The target is a DUF1122 domain-containing protein from Sulfolobaceae: MLQGNIGNYIIRIKNERKTHIRELSYFEIYLDNKLLGRCNYFSGRSQENYPAWLEIDYIPWLRKEKGDLEVEFFRLIFNFMPSNSRLFVTYDKDKETLELISRGFSAIDTPLGFALLKAGFTWFKLWYFPEGGNEGGPKIQANKPLNEKIGKKELEELLESEDIKNPEIKEWIINHVKGKFRNNVV

The starting design is a 65-residue minibinder: MKELIKEYSDTLGVILKLELENGIYILTIVKPDGKEYRMYFKDKDDAKFLFFKQQTLAIFELEKH

Modelled complex:
């Protein structure tokens, strides 16, 4: 259940609707009275052929708040989601991330992507749908790993990518993989 | 020719088709206003995910009515 606090803000889930088909739901996330995201969630099950997924039409106002609150929010999202599940963040309202992606930066080289990486997501893909609305627009896919071992392997694969332009991000990944990364590289 | 993989339609006029042709997955989306969108994928999982997501949104809208 998504609940608790982000800094001094109280998380509130509003306008929740559930279907009886495929465990699908819609809800909105507010911090106090301010909308942070509109969500579609498929809860899935570990025995099914299709993993759980959560999509957020995201409004990135937390990034301007004091103390990494955006990372704290996505950590709550990460903890809410099942292992081996997919998060999709629509970033059409995130001008900084939009501009960087349009210039060819990778997802994790953006403020949004780096926040997702710091929150625990370890696999990333960019999507773009030319039609607008909550269903359309640009999205960063960020996967929650099946387990810690798979997550470390995915971080090692990210580090090997030549798309990472920001050395701070490379250093962050190395620090979180230290030791075991070198045991498996020939 | 084309192979139909998945299909959805409803009384609001939404139609979704996922087809495979020459190794390419084709998602056709028809909205209630009659506008048609096509999207092309090499990756089967990407195509199936988008079909499922679009179907989810259509079901939510149908349940409002």
């Amino acid at each position: 259940m998504l609940q608790g606090n982000i800094g001094n803000y109280i998380i509130r889930i509003k306008n929740e609707r559930k279907t009886h088909i495929r465990e699908l739901s819609y809800f909105e996330i507010y911090l106090d009275n301010k909308l942070l995201g509109r969500c579609n969630y498929f809860s899935g099950r570990s025995q099914e052929n299709y993993p759980a997924w959560l999509e957020i039409d995201y409004i990135p106002w937390l990034r301007k708040e004091k103390g990494d609150l955006e990372v704290e929010f996505f950590r709550l999202i990460f903890n809410f989601m099942p292992s081996n599940s997919r998060l999709f963040v629509t970033y059409d309202k995130d001008k900084e991330t939009l501009e960087l992606i349009s210039r060819g930066f990778s997802a994790i080289d953006t403020p949004l992507g780096f926040a997702l990486l710091k929150a625990g997501f370890t696999w990333f893909k960019l999507w773009y749908f030319p039609e607008g609305g909550n269903e359309g627009g640009p999205k960063i896919q960020a996967n929650k790993p099946l387990n810690e071992k798979i997550g470390k392997k995915e971080l090692e694969e990210l580090l090997e990518s030549e798309d990472i332009k920001n050395p701070e991000i490379k250093e962050w990944i190395i620090n979180h993989v230290k030791g075991k990364f070198r045991n498996n590289v020939v | 020719m084309k192979e139909l993989i998945k299909e959805y339609s409803d009384t609001l006029g939404v139609i979704l088709k996922l087809e495979l042709e020459n190794g390419i997955y084709i998602l056709t989306i028809v909205k209630p206003d009659g506008k048609e969108y096509r999207m092309y994928f090499k990756d089967k999982d990407d195509a199936k995910f988008l079909f499922f997501k679009q179907q989810t949104l259509a079901i939510f809208e149908l349940e409002k009515h």

The target's site is a sheet with exposed aromatics (Phe42, Trp53, Phe88, Trp127) and charges (Glu55, Lys125), bordered by loops carrying Arg17, Tyr50, Phe129, Glu131 and Glu135. The binder lays its helix across the sheet, while its fourth strand meets the target's Trp127 to Glu131 stretch. All structures and binding changes here come from a model's prediction and assessment of each interface, not from measurement. The parent sequence is the best design at each point.

## Design 1: position 52

With p.Phe52Tyr, predicted affinity is essentially unchanged. The helix's Phe52 rests against target Phe42 and Tyr50, whereas tyrosine only grazes target Glu48. The binder shifts and picks up contacts with target Pro130 and Arg22, which may compensate. The parent sequence stays.

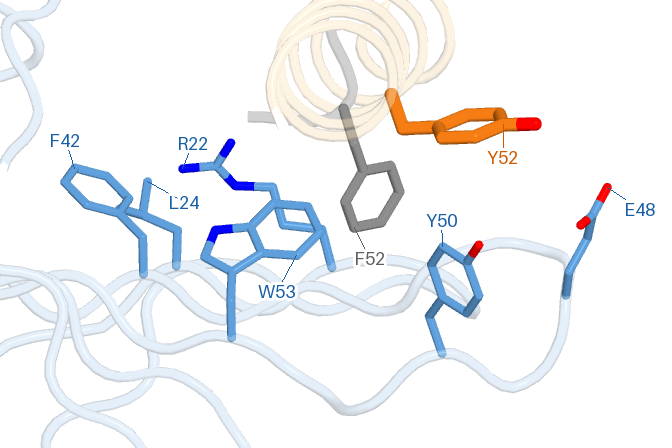
The p.Phe52Tyr swap, old side chain gray and new orange, with target residues including Phe42, Glu48 and Tyr50 in blue. Each close-up shows one of several predicted models, with close polar atoms joined by dashes; the text counts only contacts that most of the models share.

## Design 2: positions 45 and 48

Combining p.Asp45Pro and p.Lys48Ala makes the modelled interaction much weaker. The original residues only brush target Arg86 and Tyr50, respectively, and the variant cannot be placed reliably. Proline might disturb the helix, but neither swap is tested alone.

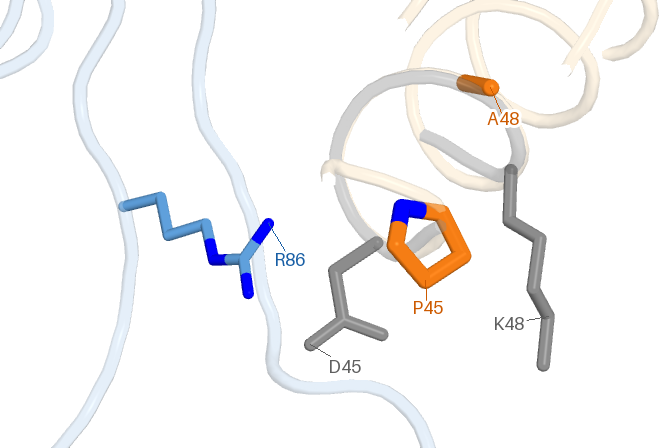
The p.Asp45Pro and p.Lys48Ala variant overlaid on the earlier pose, with target Arg86.

## Design 3: position 52

The swap p.Phe52Asp leaves predicted affinity about level and is not kept. Aspartate gives up the ring's contacts with target Phe42 and Tyr50, while binder Met39 gains target Pro130. In this parent sequence, the ring appears dispensable.

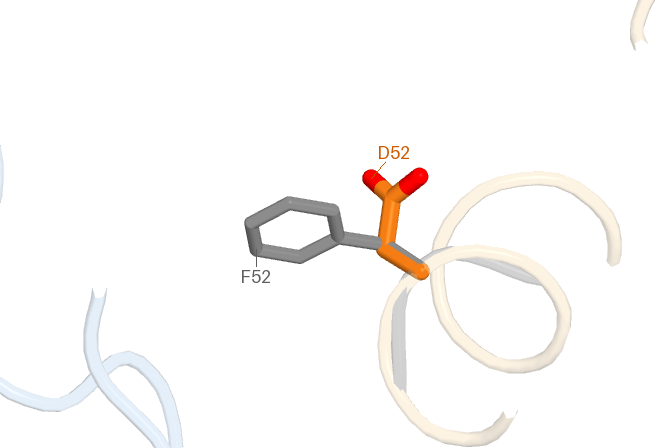
The p.Phe52Asp swap, with the old binder overlaid on the new pose.

## Design 4: position 39

The modelled interaction holds steady with p.Met39Leu. On the fourth strand, methionine lies against target Phe129 and leucine against neighbouring Pro130. This looks like an even trade of nonpolar contacts, and Met39 stays.

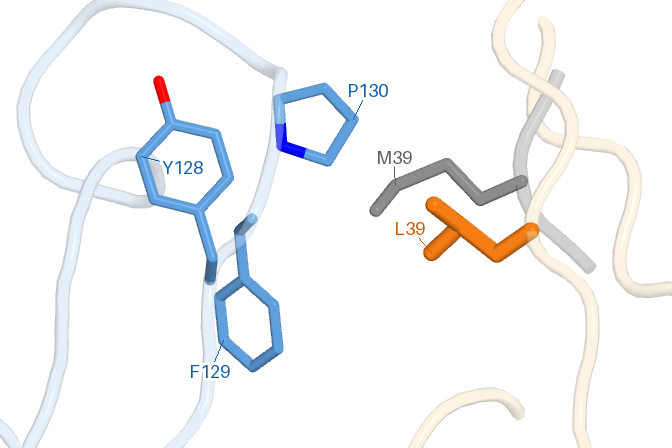
The p.Met39Leu swap beside target Tyr128, Phe129 and Pro130.

## Design 5: positions 49 and 57

Predicted affinity is lower with p.Phe49Ile plus p.Leu57Lys. In the parent helix, Phe49 meets target Trp53 and Phe88, and Leu57 meets target Glu135. The variant has no dependable pose. Losing a ring among aromatics is a plausible cost, though this pair cannot separate the two effects.

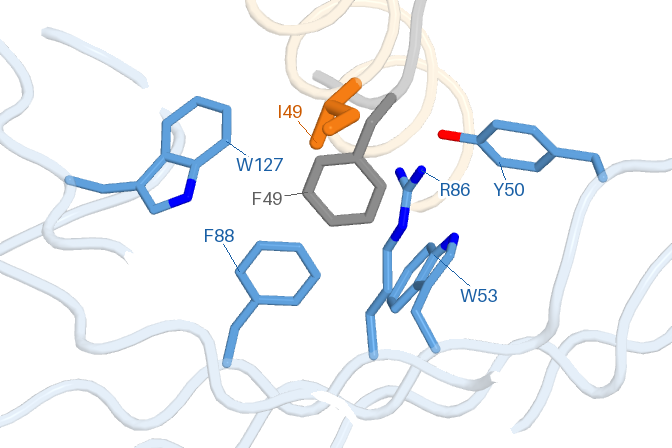
The p.Phe49Ile swap with target residues including Trp53, Arg86 and Phe88.

## Design 6: positions 38 and 57

Combining p.Arg38His and p.Leu57Lys makes the modelled interaction much stronger, and this becomes the parent sequence. Where leucine simply leans on target Glu135, Lys57 forms salt bridges to target Glu55 and Glu135 and also meets target Phe42. His38, replacing an arginine with no stable contact, just grazes target Pro130, which binder Met39 now contacts too.

A positive charge between two acids is the likeliest explanation, although the histidine may contribute. Since design 5 also carries Lys57, suspicion there moves toward Ile49.

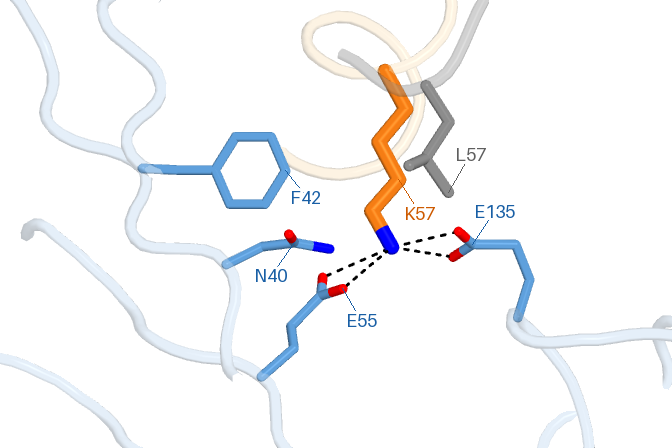
The p.Leu57Lys swap with target Asn40, Phe42, Glu55 and Glu135.

## Design 7: positions 48 and 49

Together, p.Lys48Gly and p.Phe49Met give much lower predicted affinity. Methionine retains target Trp53 and Phe88 and adds Tyr50, but loses the ring's contacts with Pro51 and Arg86. Binder Lys31 also loses its salt bridge to target Glu131, and binder Met39 leaves target Trp127. Position 48 skims target Tyr50 either way, but glycine can destabilize a helix, so both swaps may hurt.

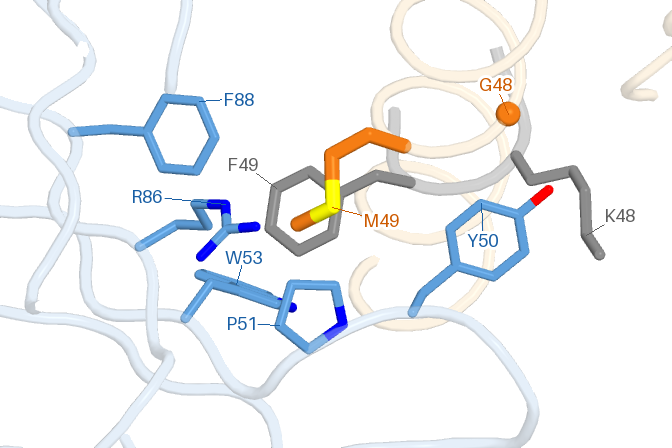
The p.Phe49Met and p.Lys48Gly swaps with target Tyr50, Pro51, Trp53, Arg86 and Phe88.

## Design 8: positions 37 and 52

With p.Tyr37Glu and p.Phe52Tyr, the modelled interaction gets far weaker. Binder Tyr37 covers target Pro130 and Glu131, while glutamate hardly reaches the proline and may be repelled by this acidic loop. Position 52 keeps target Tyr50 but exchanges Arg22, Gln47 and Trp53 for Phe42. Design 1 tolerates Tyr52, which points toward Glu37, though the parent sequence differs.

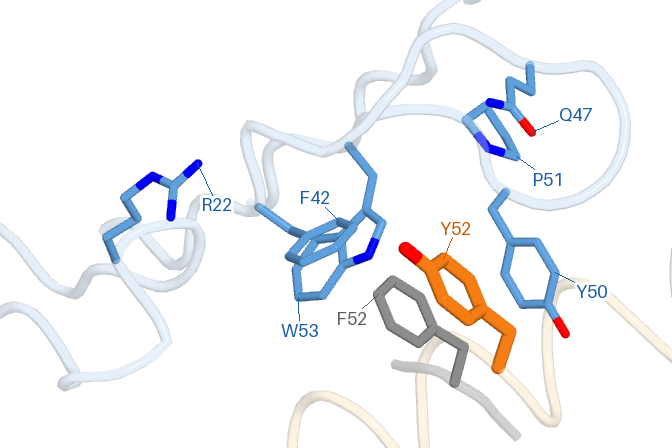
The p.Phe52Tyr swap with target residues including Arg22, Phe42, Tyr50 and Trp53.

## Design 9: positions 53 and 64

Predicted affinity is higher with p.Lys53Met plus p.Lys64Asn, and both carry forward. Met53 keeps the lysine's contacts with target Trp53, Glu55 and Phe88, minus the salt bridge, and binder Phe49 gains target Tyr50. A nonpolar chain may suit these aromatic surroundings, especially with binder Lys57 already pairing with that glutamate. Asn64 removes a positive charge near target Arg17, probably easing repulsion. Either swap could account for the gain.

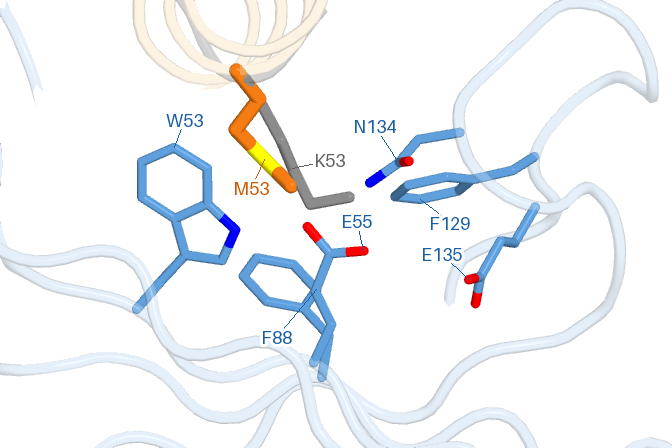
The p.Lys53Met swap with target residues including Trp53, Glu55, Phe88 and Phe129.

## Design 10: position 54

The swap p.Gln54Glu sharply lowers predicted affinity. Neither side chain holds a consistent target contact here, and the one loss is between binder Met39 and target Trp127, so contacts explain little. Repulsion from the target loop bearing Glu131 and Glu135 is a possibility.

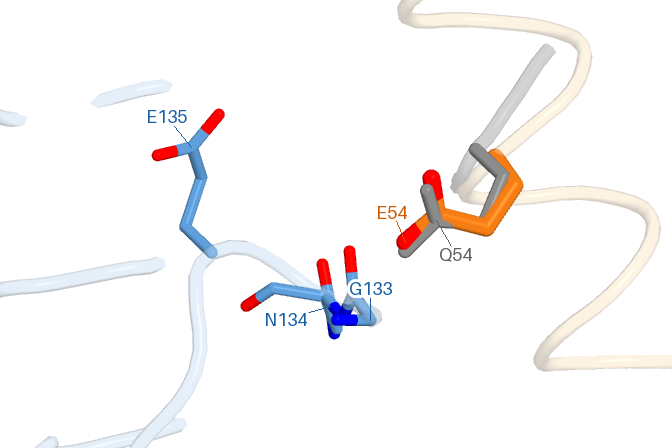
The p.Gln54Glu swap near target Gly133, Asn134 and Glu135.

## Design 11: position 46

The modelled interaction gets much weaker with p.Asp46Trp. Binder Asp46 forms a salt bridge with target Lys125 and sits against target Trp127. Tryptophan removes the charge and adds considerable bulk, either of which could explain why the variant has no reliable placement.

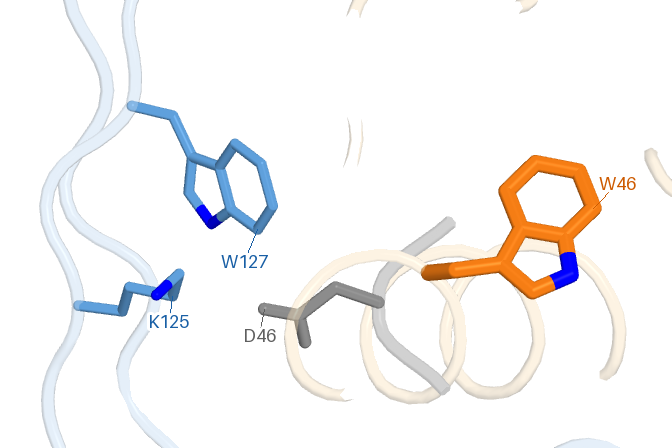
The p.Asp46Trp variant overlaid on the earlier pose, with target Lys125 and Trp127.

## Design 12: positions 48 and 56

Pairing p.Lys48Tyr with p.Thr56Phe leaves predicted affinity much the same, so the parent sequence stands. Tyr48 finds no lasting partner, and position 56 moves from target Arg22 and Trp53 to Leu24 and Phe42. Elsewhere the helix gains a contact with target Trp53 and loses ones with Tyr50 and Ile21, so the changes may cancel.

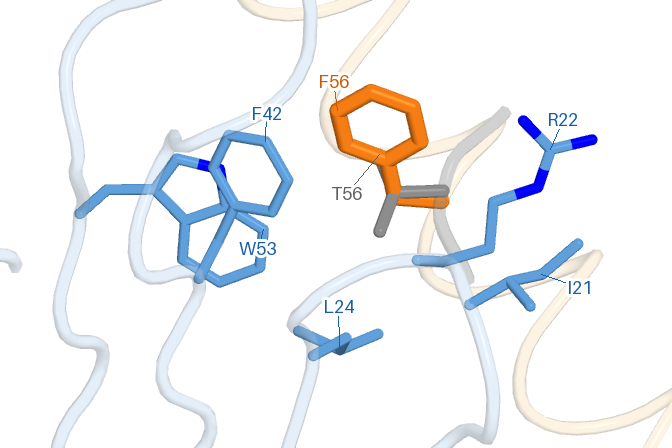
The p.Thr56Phe swap with target residues including Leu24, Phe42 and Trp53.

## Design 13: position 49

With p.Phe49Val, predicted affinity is far lower. The phenylalanine spans target Tyr50, Pro51, Trp53, Arg86 and Phe88, while valine reaches only Arg86. Binder Phe52 also loses target Trp53. This single swap suggests that the pocket needs a broad ring, consistent with the isoleucine and methionine designs.

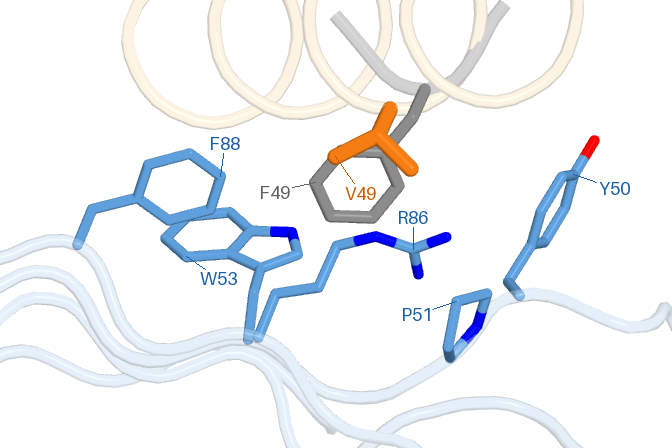
The p.Phe49Val swap with target Tyr50, Pro51, Trp53, Arg86 and Phe88.

## Design 14: position 41

The modelled interaction gets stronger with p.Phe41Ile, which joins the parent sequence. Both side chains sit against target Trp127, so the contacts do not explain the gain. Isoleucine's preference for strands, or a better fit against the indole ring, may help.

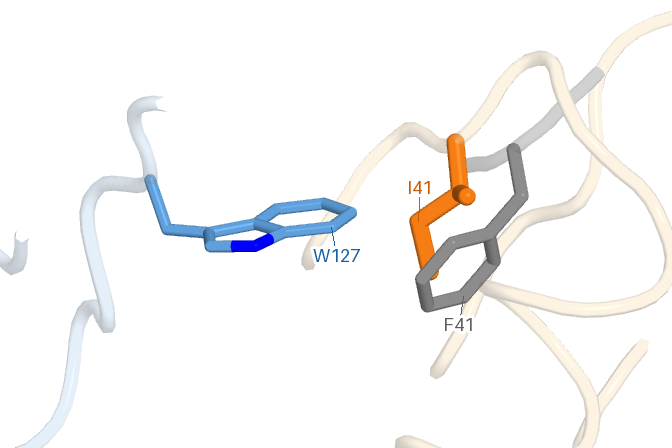
The p.Phe41Ile swap beside target Trp127.

## Design 15: positions 56 and 64

Together, p.Thr56Ile and p.Asn64Val make predicted affinity much lower. Ile56 keeps target Leu24 and Phe42 but loses Trp53, and Val64 drops a glancing contact with target Lys18. Despite some gains elsewhere, binder Phe52 also leaves target Trp53, and binder Lys31 no longer rests against target Glu131. Design 12 accommodates phenylalanine at 56, so size alone is an unlikely cause, and the responsible swap is unclear.

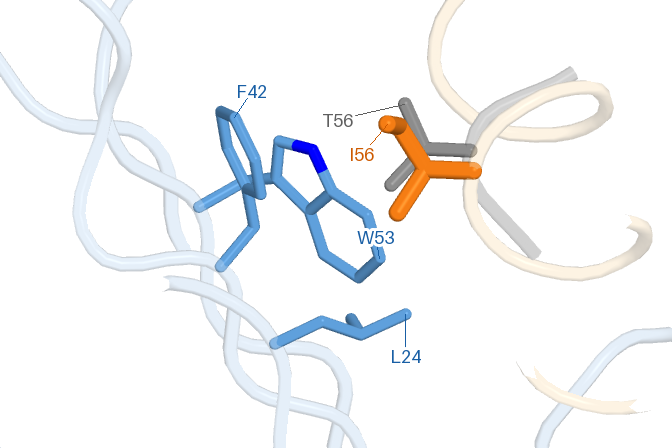
The p.Thr56Ile swap with target Leu24, Phe42 and Trp53.

## Design 16: positions 31 and 52

The pair p.Lys31Gln and p.Phe52Ser weakens the modelled interaction and is not kept. On the third strand, Gln31 loses the salt bridge to target Glu131. Ser52 trades contacts with target Phe42, Tyr50 and Trp53 for a hydrogen bond to target Ser46. New polar contacts elsewhere apparently do not make up the difference, and either swap may be responsible.

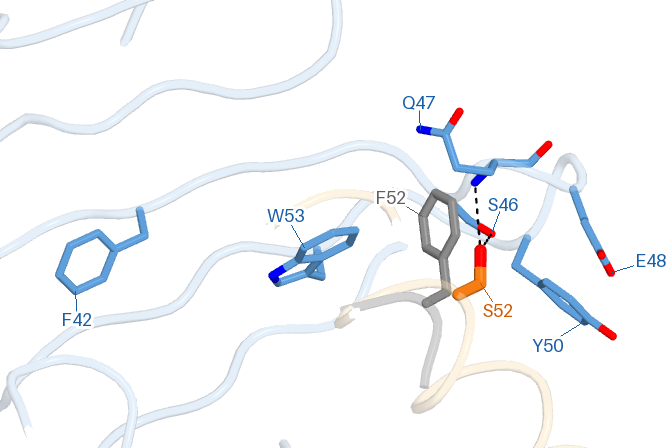
The p.Phe52Ser swap with target residues including Phe42, Ser46, Tyr50 and Trp53.

## What the predictions favor

Design 14 is the best overall, with predicted affinity far above the start. It carries p.Arg38His, p.Phe41Ile, p.Lys53Met, p.Leu57Lys and p.Lys64Asn: MKELIKEYSDTLGVILKLELENGIYILTIVKPDGKEYHMYIKDKDDAKFLFFMQQTKAIFELENH

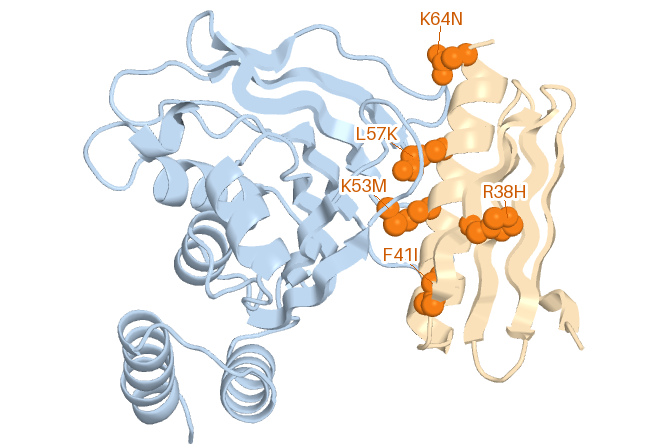
The final complex, with the target pale blue, the binder pale orange and side chains that differ from the start as orange spheres.

The predictions favor a nonpolar core over the target's aromatics: binder Phe49 and Met53 against target Trp53 and Phe88, and binder Met39, Ile41 and Leu50 against target Trp127. At the edges, binder Tyr37 covers target Pro130 and Glu131, while binder Phe60, never varied, lies against target Arg17, Leu24 and Tyr26. Binder positions 39 and 52 tolerate some change, at least in the starting design.

Around that core, the predictions favor complementary charges: binder Lys57 between target Glu55 and Glu135, binder Lys31 at target Glu131, and binder Asp46 at target Lys125. They argue against replacing the ring at binder position 49, putting tryptophan at 46 or adding an acid at 54. On the less certain evidence of paired swaps, they also disfavor an acid at 37, a positive charge at 64, and proline or glycine early in the helix.